A binder for this anti-sigma factor antagonist from Pseudonocardia faces a mixed surface: helices and short loops where greasy side chains lie among hydroxyls and charges. Covering the greasy parts releases water, but any polar group buried along the way needs a new partner. Here the binder is a nanobody, numbered sequentially along its chain. All structures and outcomes come from a prediction model, so real binding may differ.

The target: MSTPPDLLRIESSIEGRSPCITLHGELDHRTAPVLEEHVRRALDTAHPHLVFDVRLLVFCDSAGLSVLIGAYRRATRHGGTVVLRGLHPSLQRVLRLTGVEALFTIHPTRESDEVLDALGGHGEPA

The starting nanobody: QVQLQESGGGLVQAGGSLRLSCAASGSNFSDLYMGWYRQAPGKQREFVAISYKDFKFYAGSVKGRFTISRDNAKNTVYLQMNSLEPEDTAVYYCNVFKGIDFYWGQGTQVTVSA

Structure prediction before any mutation:
């Protein structure tokens, strides 16, 4: 069964030395295998600190969570970390209810809205 | 629909041990998240441990004392609780995360006396 690319668009890039994977659309059982391949390639580079940009990720289920946990396990095996940037409420709910939120460094979606509005004096590290 | 049944709770003195079991009915859960949560009187339900394939993760307060395990042939997850403290007193709930749904058991009471 092929995975339609339009359900999940995946862009891989480098930010400084960290691989960054940008997700647009739905992460589920149909699209998770494609993301797994991108994660594997991103973490083959010896820099074990991975960023997921999830600002445009609008759906994530248990299959999607499995890929994120797999990324955490691979990254931390080499002393690295996983950052989730632009966390949407749907993914935040999954992370919170499964108890695995602490695995990731998380910047929630509401933070980005508040930061943009308050950049003159209210921004603070979370 | 997934149905979960916890067992193994009870009264134990501090320093003692209990083993909780949670049997899931319906289908094979070997590729699903199964976990344990607890709710103490007057507190919110909190994460204890989760298992997914060979991945295991624990709340800081129980790490080193509690061990989660599973028997996929029986669709059962276990929580071995050692070195119990009065602060571990709570109703313990089994949980399965499948798709976008969270399924909960009825809970089993664990009471740790000083």
């Amino acid at each position: 069964m092929s995975t339609p690319p339009d359900l999940l668009r995946i862009e891989s890039s480098i930010e400084g030395r960290s691989p960054c994977i940008t997700l647009h659309g739905e992460l589920d059982h149909r699209t998770a295998p494609v993301l797994e391949e991108h994660v594997r390639r991103a973490l083959d580079t010896a820099h074990p600190h991975l960023v997921f940009d999830v600002r445009l990720l609008v759906f994530c289920d248990s299959a999607g969570l499995s890929v994120l946990i797999g990324a955490y396990r691979r990254a931390t095996r080499h002393g690295g970390t996983v950052v989730l940037r632009g966390l949407h409420p749907s993914l935040q709910r999954v992370l919170r209810l499964t108890g695995v939120e602490a695995l990731f460094t998380i910047h929630p979606t509401r933070e980005s809205d508040e930061v943009l509005d308050a950049l003159g004096g209210h921004g603070e590290p979370a | 629909q997934v149905q979960l049944q916890e067992s193994g709770g009870g009264l134990v003195q501090a320093g003692g041990s209990l083993r909780l079991s949670c049997a899931a009915s319906g289908s094979n859960f070997s590729d699903l998240y199964m976990g344990w949560y607890r709710q103490a009187p007057g507190k919110q339900r909190e994460f204890v441990a989760i298992s997914y394939k060979d991945f295991k993760f624990y709340a800081g307060s129980v790490k080193g004392r509690f061990t989660i395990s599973r028997d996929n042939a029986k669709n059962t997850v276990y929580l071995q609780m050692n070195s119990l403290e009065p602060e571990d007193t709570a109703v313990y709930y089994c949980n399965v995360f499948k798709g976008i749904d969270f399924y909960w058991g009825q809970g089993t009471q664990v009471t740790v006396s000083a």

Each candidate is made from the best design so far, the incumbent, and is compared with it.

The first candidate pairs Y33F in CDR1 with I100D in CDR3, and is expected to be a much stronger binder. Tyr33 lies against the target's Ser62, Leu65 and Ile69 and hydrogen-bonds to its Ser66. Phe33 covers the same residues without hydrogen bonding, and the binder's Tyr52 also loses its bond to Ser66. Asp100 keeps the isoleucine's contact with target Phe59 but leaves target Asp61. A plain ring may suit this partly greasy patch, though either change could be responsible. Both go into the new incumbent.

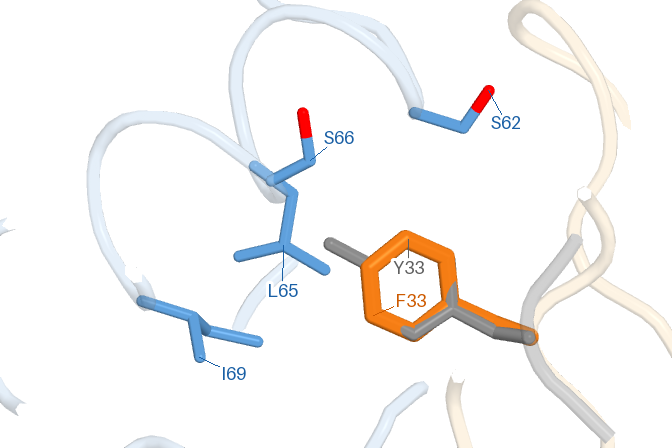
Y33F beside target Ser62, Leu65, Ser66 and Ile69, with the old side chain gray, the new one orange and target residues blue. Each close-up shows one of several predicted models, with close polar atoms joined by dashes; only those that persist from model to model count as bonds in the text.

N95V, at the base of CDR3, leaves predicted affinity about the same. Asn95 only grazes target Leu97, and valine finds no lasting partner, so little seems to be at stake here. The incumbent stays.

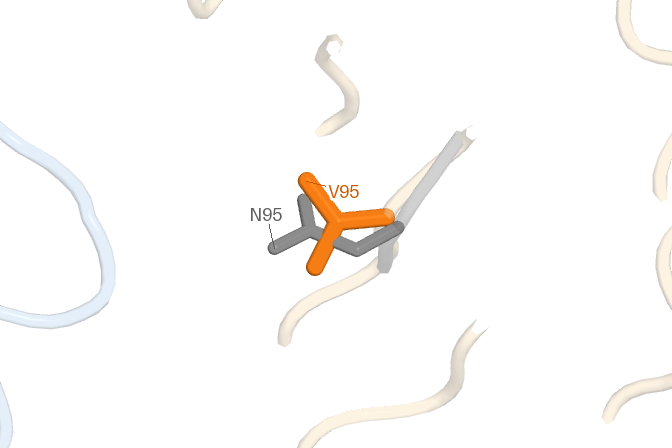
N95V, with the old binder overlaid on the new pose and no target residue near enough to draw.

With I50L and F57R in CDR2 and D100N in CDR3, the nanobody is predicted to bind about as well as before. Leu50 only brushes target Thr98, where isoleucine rests firmly. Phe57 covers the target's Gly99, Val100, Ala102 and Leu103; arginine keeps Val100 and Leu103 and hydrogen-bonds to the Gly99 backbone. Asn100 still meets target Phe59. Gains and losses may cancel, and none of the changes is kept.

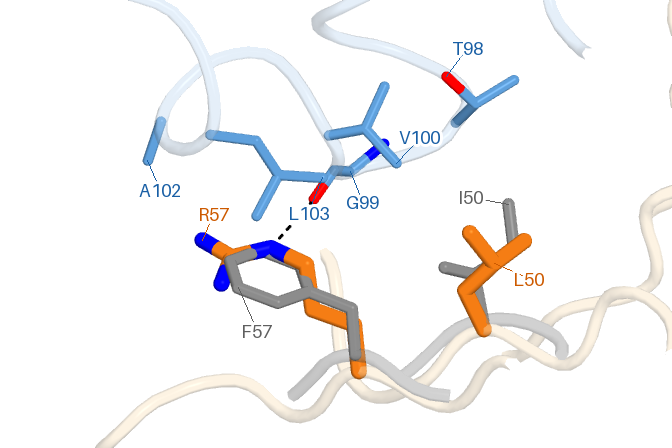
F57R and I50L near target Thr98, Gly99, Val100, Ala102 and Leu103.

Combining F33Y with G99Q in CDR3 is expected to hurt badly, and the model can no longer place the binder with confidence. The binder's Gly99 normally hydrogen-bonds through its backbone to target Ser62, a close approach that a side chain could obstruct. Since the starting design docks with Tyr33, suspicion falls on the glutamine, but it is not tested alone.

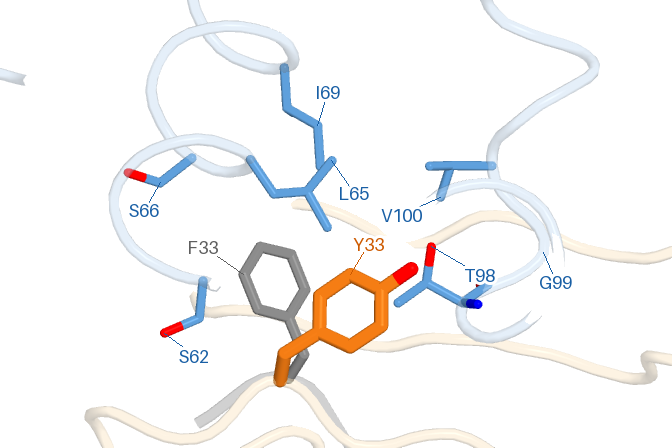
F33Y overlaid on the incumbent's pose, near target Ser62, Leu65, Ser66 and Ile69.

Predicted affinity decreases with D54G in CDR2. Asp54 forms a salt bridge with target Arg73, whereas glycine scarcely reaches it. The lost charge pair is the likely cost.

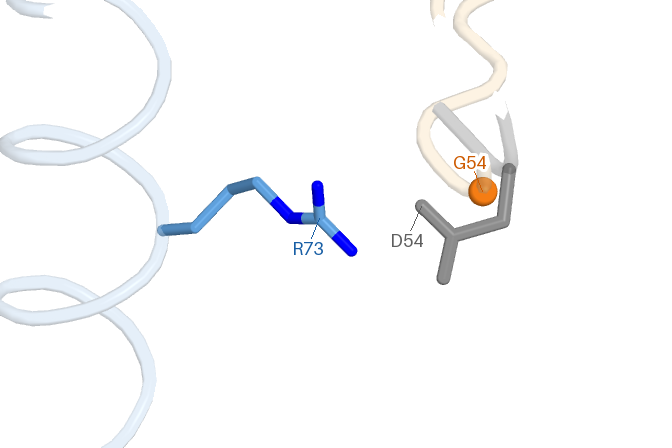
D54G beside target Arg73.

F57Y together with F102L in CDR3 gives a candidate that is predicted to bind far worse. Of the target stretch covered by Phe57, tyrosine retains only Leu103. The binder's Phe102 rests on target Leu97 and Thr98, but the smaller leucine reaches only Leu97, and framework Phe47 also slips off Thr98. Packing thins at both sites, so the blame cannot be divided.

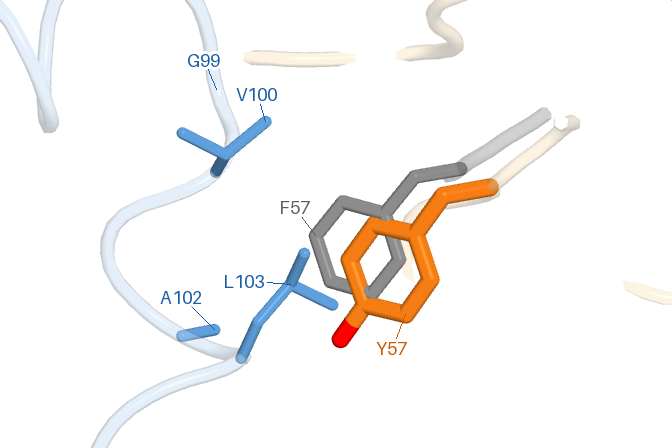
F57Y near target Gly99, Val100, Ala102 and Leu103.

D54Q makes the nanobody much less likely to bind, by the model, which finds no reliable complex. Glutamine can hydrogen-bond but cannot replace the salt bridge to target Arg73. Both replacements of Asp54 thus point to its charge, and glutamine's bulk may explain why it fares worse than glycine.

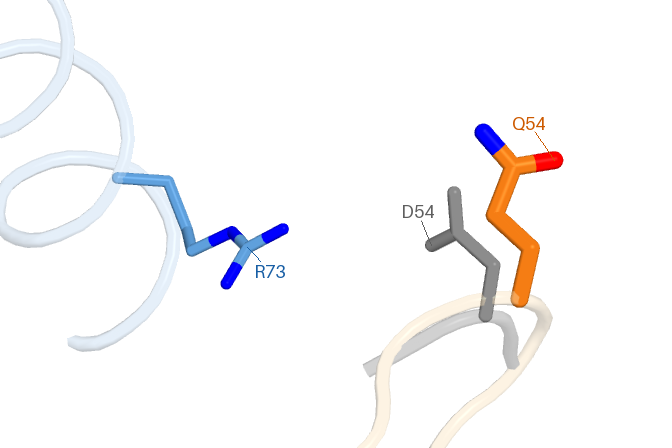
D54Q beside target Arg73.

The F33L candidate is expected to be a far weaker binder, with no dependable docking position. Leucine is still greasy, but its branched shape probably cannot span the target from Ser62 to Ile69 as a flat ring does. Both phenylalanine and tyrosine have supported a complex here.

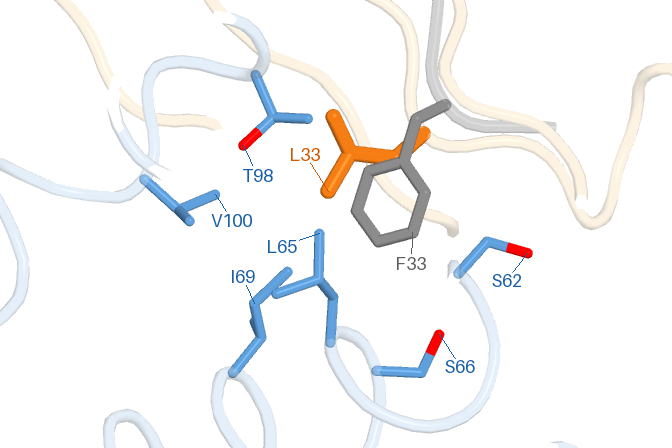
F33L among target Ser62, Leu65, Ser66 and Ile69.

I50T with K98G in CDR3 is predicted to bind worse. Thr50 keeps the contact with target Thr98 and adds a hydrogen bond to its backbone, while the binder's position 98 only skims target Ser62 before and after. Elsewhere, Phe33 lets go of target Ser66, and Phe55 of target Leu103. The new bond apparently does not repay the looser packing, whichever change causes it.

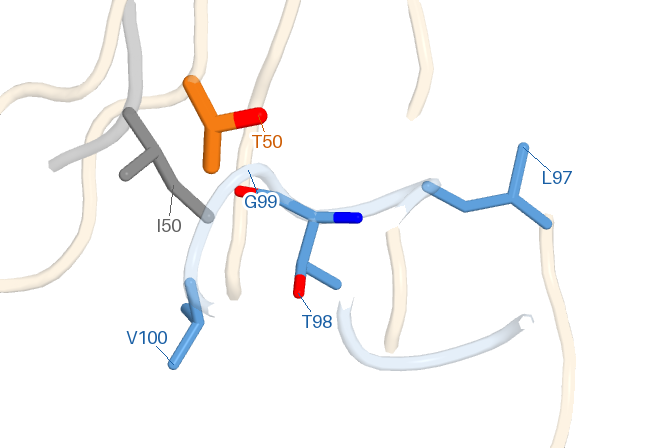
I50T near target Leu97, Thr98, Gly99 and Val100.

For F97Q in CDR3, predicted affinity decreases sharply and no convincing complex forms. The binder's Phe97 nestles among the target's Asp61, Ser62, Leu65, Val94 and Thr98, bridging separate stretches of the chain. A polar amide is probably a poor partner for the leucine and valine there.

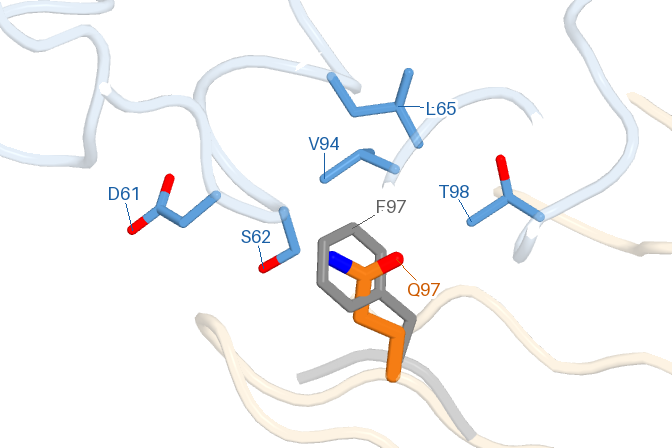
F97Q overlaid on the incumbent's pose, among target Asp61, Ser62, Leu65, Val94 and Thr98.

F97V is also expected to hurt severely, again leaving the binder's placement uncertain. Valine is nonpolar but short, and presumably cannot reach both target Leu65 and Val94. Taken with the glutamine result, this suggests that the site needs a large nonpolar surface.

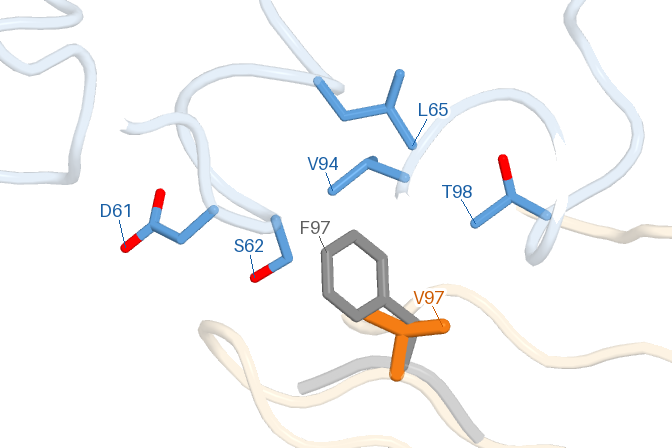
F97V overlaid on the incumbent's pose, among target Asp61, Ser62, Leu65, Val94 and Thr98.

A candidate carrying D100W and F102L is far less likely to bind, by the model. It yields no trustworthy structure from which to read new contacts. Tryptophan may crowd target Phe59, where the small Asp100 sits, while leucine again removes the ring from target Leu97 and Thr98. Either could be the cause.

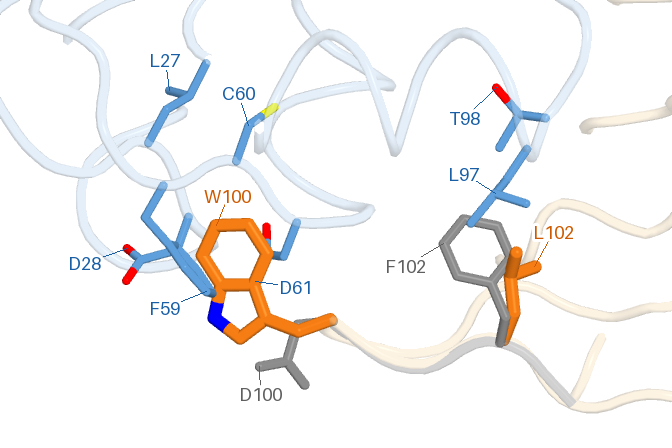
D100W and F102L overlaid on the incumbent's pose, near target Phe59, Asp61, Leu97 and Thr98.

D100H plus F102Y is expected to make a weaker binder. His100 still lies on target Phe59, but Tyr102 holds only target Leu97 and gives up Thr98. That echoes the earlier leucine and hints that phenylalanine fits best, although histidine may share the cost.

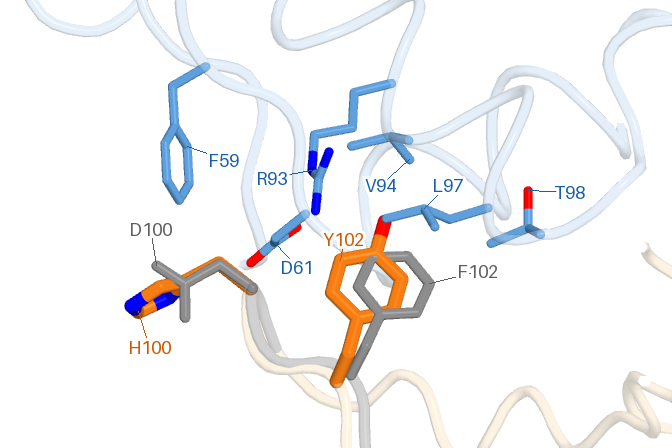
F102Y and D100H near target Phe59, Val94, Leu97 and Thr98.

Predicted affinity increases with D101T in CDR3. Neither the aspartate nor the threonine touches the target consistently, so contacts do not explain the gain. Removing a negative charge next to the binder's Asp100 might settle the loop. This candidate becomes the incumbent.

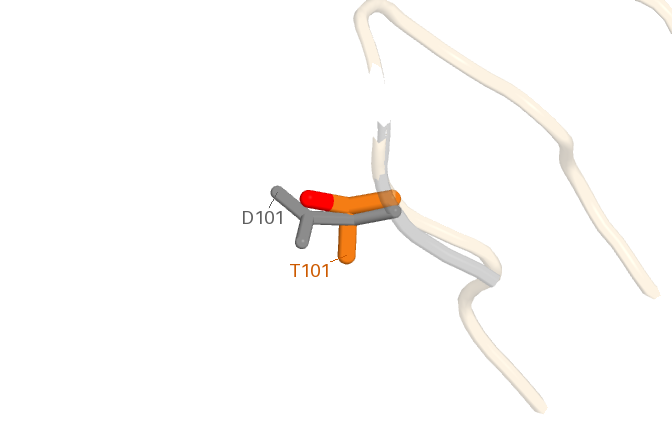
D101T, with no target residue near enough to draw.

The trio of D31N in CDR1, Y58E in CDR2 and K98Y in CDR3 is predicted to bind better. Binder positions 31 and 58 make no steady contact in either version, and Tyr98 merely grazes target Ser62, as lysine does. Phe57 even loses its contact with target Val100. The contacts offer no reason for the improvement, and all three changes pass together into the new incumbent.

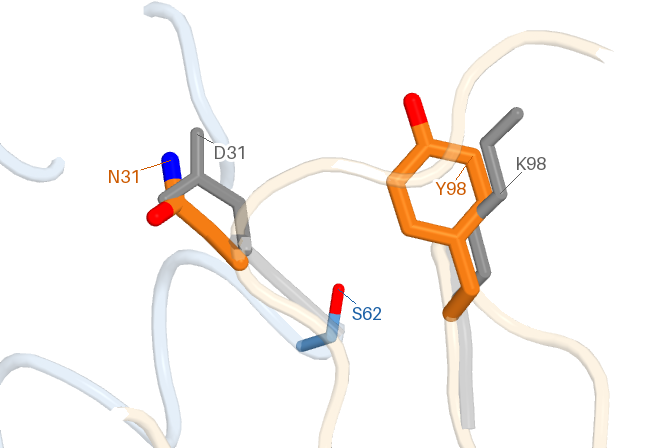
K98Y and D31N, with target Ser62.

I50R and F55V in CDR2, joined by F97M, are expected to hurt greatly, and the model settles on no clear arrangement. Arginine puts a long, charged chain where Ile50 meets target Thr98. Valine removes the Phe55 ring from target Ile69, Arg73 and Leu103, and flexible methionine replaces the Phe97 ring. Any of these could disrupt the fit.

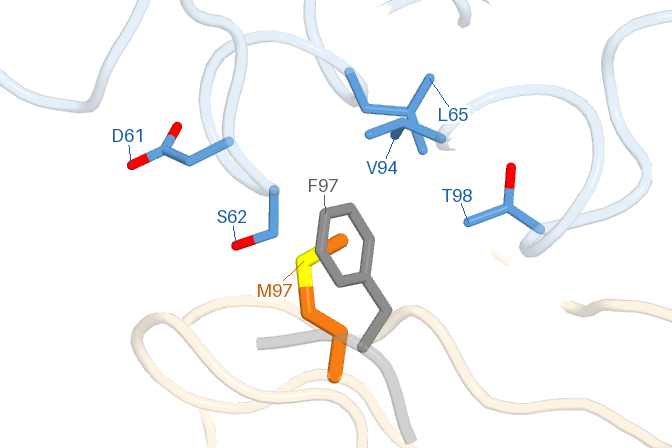
F97M overlaid on the incumbent's pose, among target Asp61, Ser62, Leu65, Val94 and Thr98.

With I50S, Y52S and F102W, the candidate is expected to be a much weaker binder and cannot be docked reliably. The serines shrink the CDR2 side chains that rest on target Thr98 and Ser66. Tryptophan may overfill the place of Phe102, which by now lies against target Val94, Leu97 and Thr98. Their separate effects are unknown.

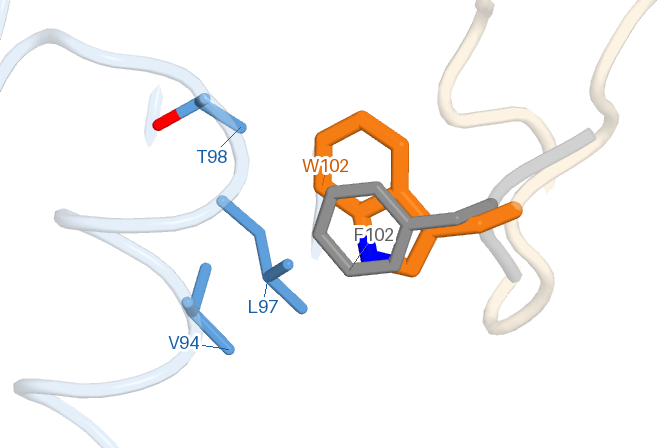
F102W overlaid on the incumbent's pose, beside target Val94, Leu97 and Thr98.

F55Y with F57Y is predicted to bind much worse, with no credible complex. Both phenylalanines touch target Leu103, and Phe55 also covers target Ile69 and Arg73. Each change adds only a hydroxyl, but burying one without a partner is costly, which may be the trouble at either position.

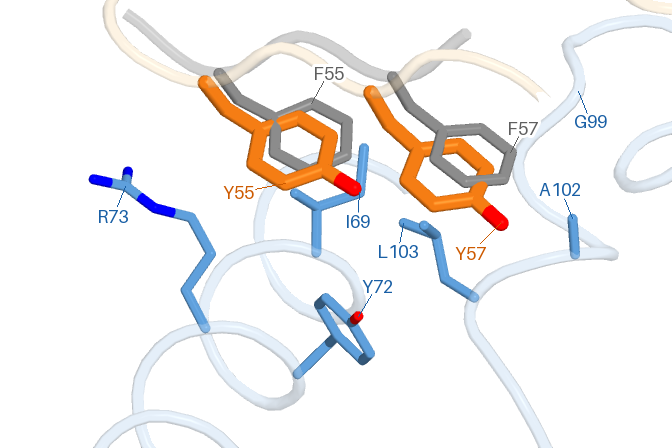
F55Y and F57Y near target Ile69, Tyr72, Arg73, Ala102 and Leu103.

The best design overall carries D31N, Y33F, Y58E, K98Y, I100D and D101T. It has a confidently modelled interface and is predicted to bind far better than the starting nanobody.

Its sequence: QVQLQESGGGLVQAGGSLRLSCAASGSNFSNLFMGWYRQAPGKQREFVAISYKDFKFEAGSVKGRFTISRDNAKNTVYLQMNSLEPEDTAVYYCNVFYGDTFYWGQGTQVTVSA

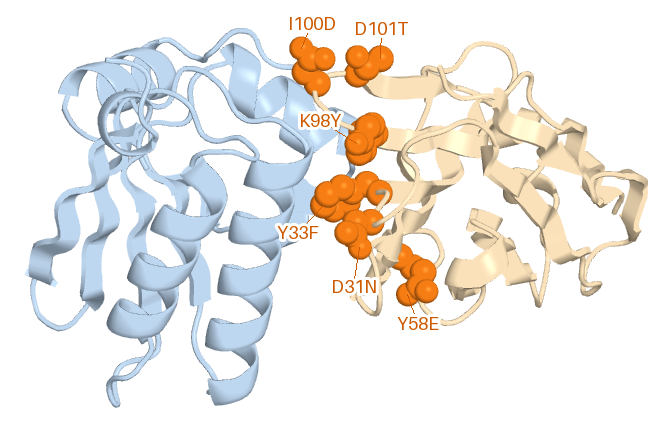
The final complex, with the target pale blue, the binder pale orange and the side chains that differ from the start as orange spheres.

The predictions favor a binder that covers this target with aromatic rings and supplies a few well-placed polar partners. Single changes give the clearest evidence for Phe97 between target Leu65 and Val94, a ring at binder position 33 along target Ser62 to Ile69, and negatively charged Asp54 opposite target Arg73. Combined changes suggest, less firmly, keeping the binder's Phe55 and Phe102 on their greasy patches, a nonpolar side chain at position 50, and Gly99 for its backbone bonding to target Ser62. Framework Tyr37 and Phe47, never varied, hold the target's Leu97 to Gly99 stretch.

The model disfavors shrinking the rings at binder positions 33 and 97 or neutralizing Asp54, and every candidate that adds a hydroxyl to an interface phenylalanine fares worse, though always alongside another change. There appears to be more freedom at binder position 100, where a small polar residue serves, and at positions with little or no target contact, where changes such as D101T can still raise predicted affinity.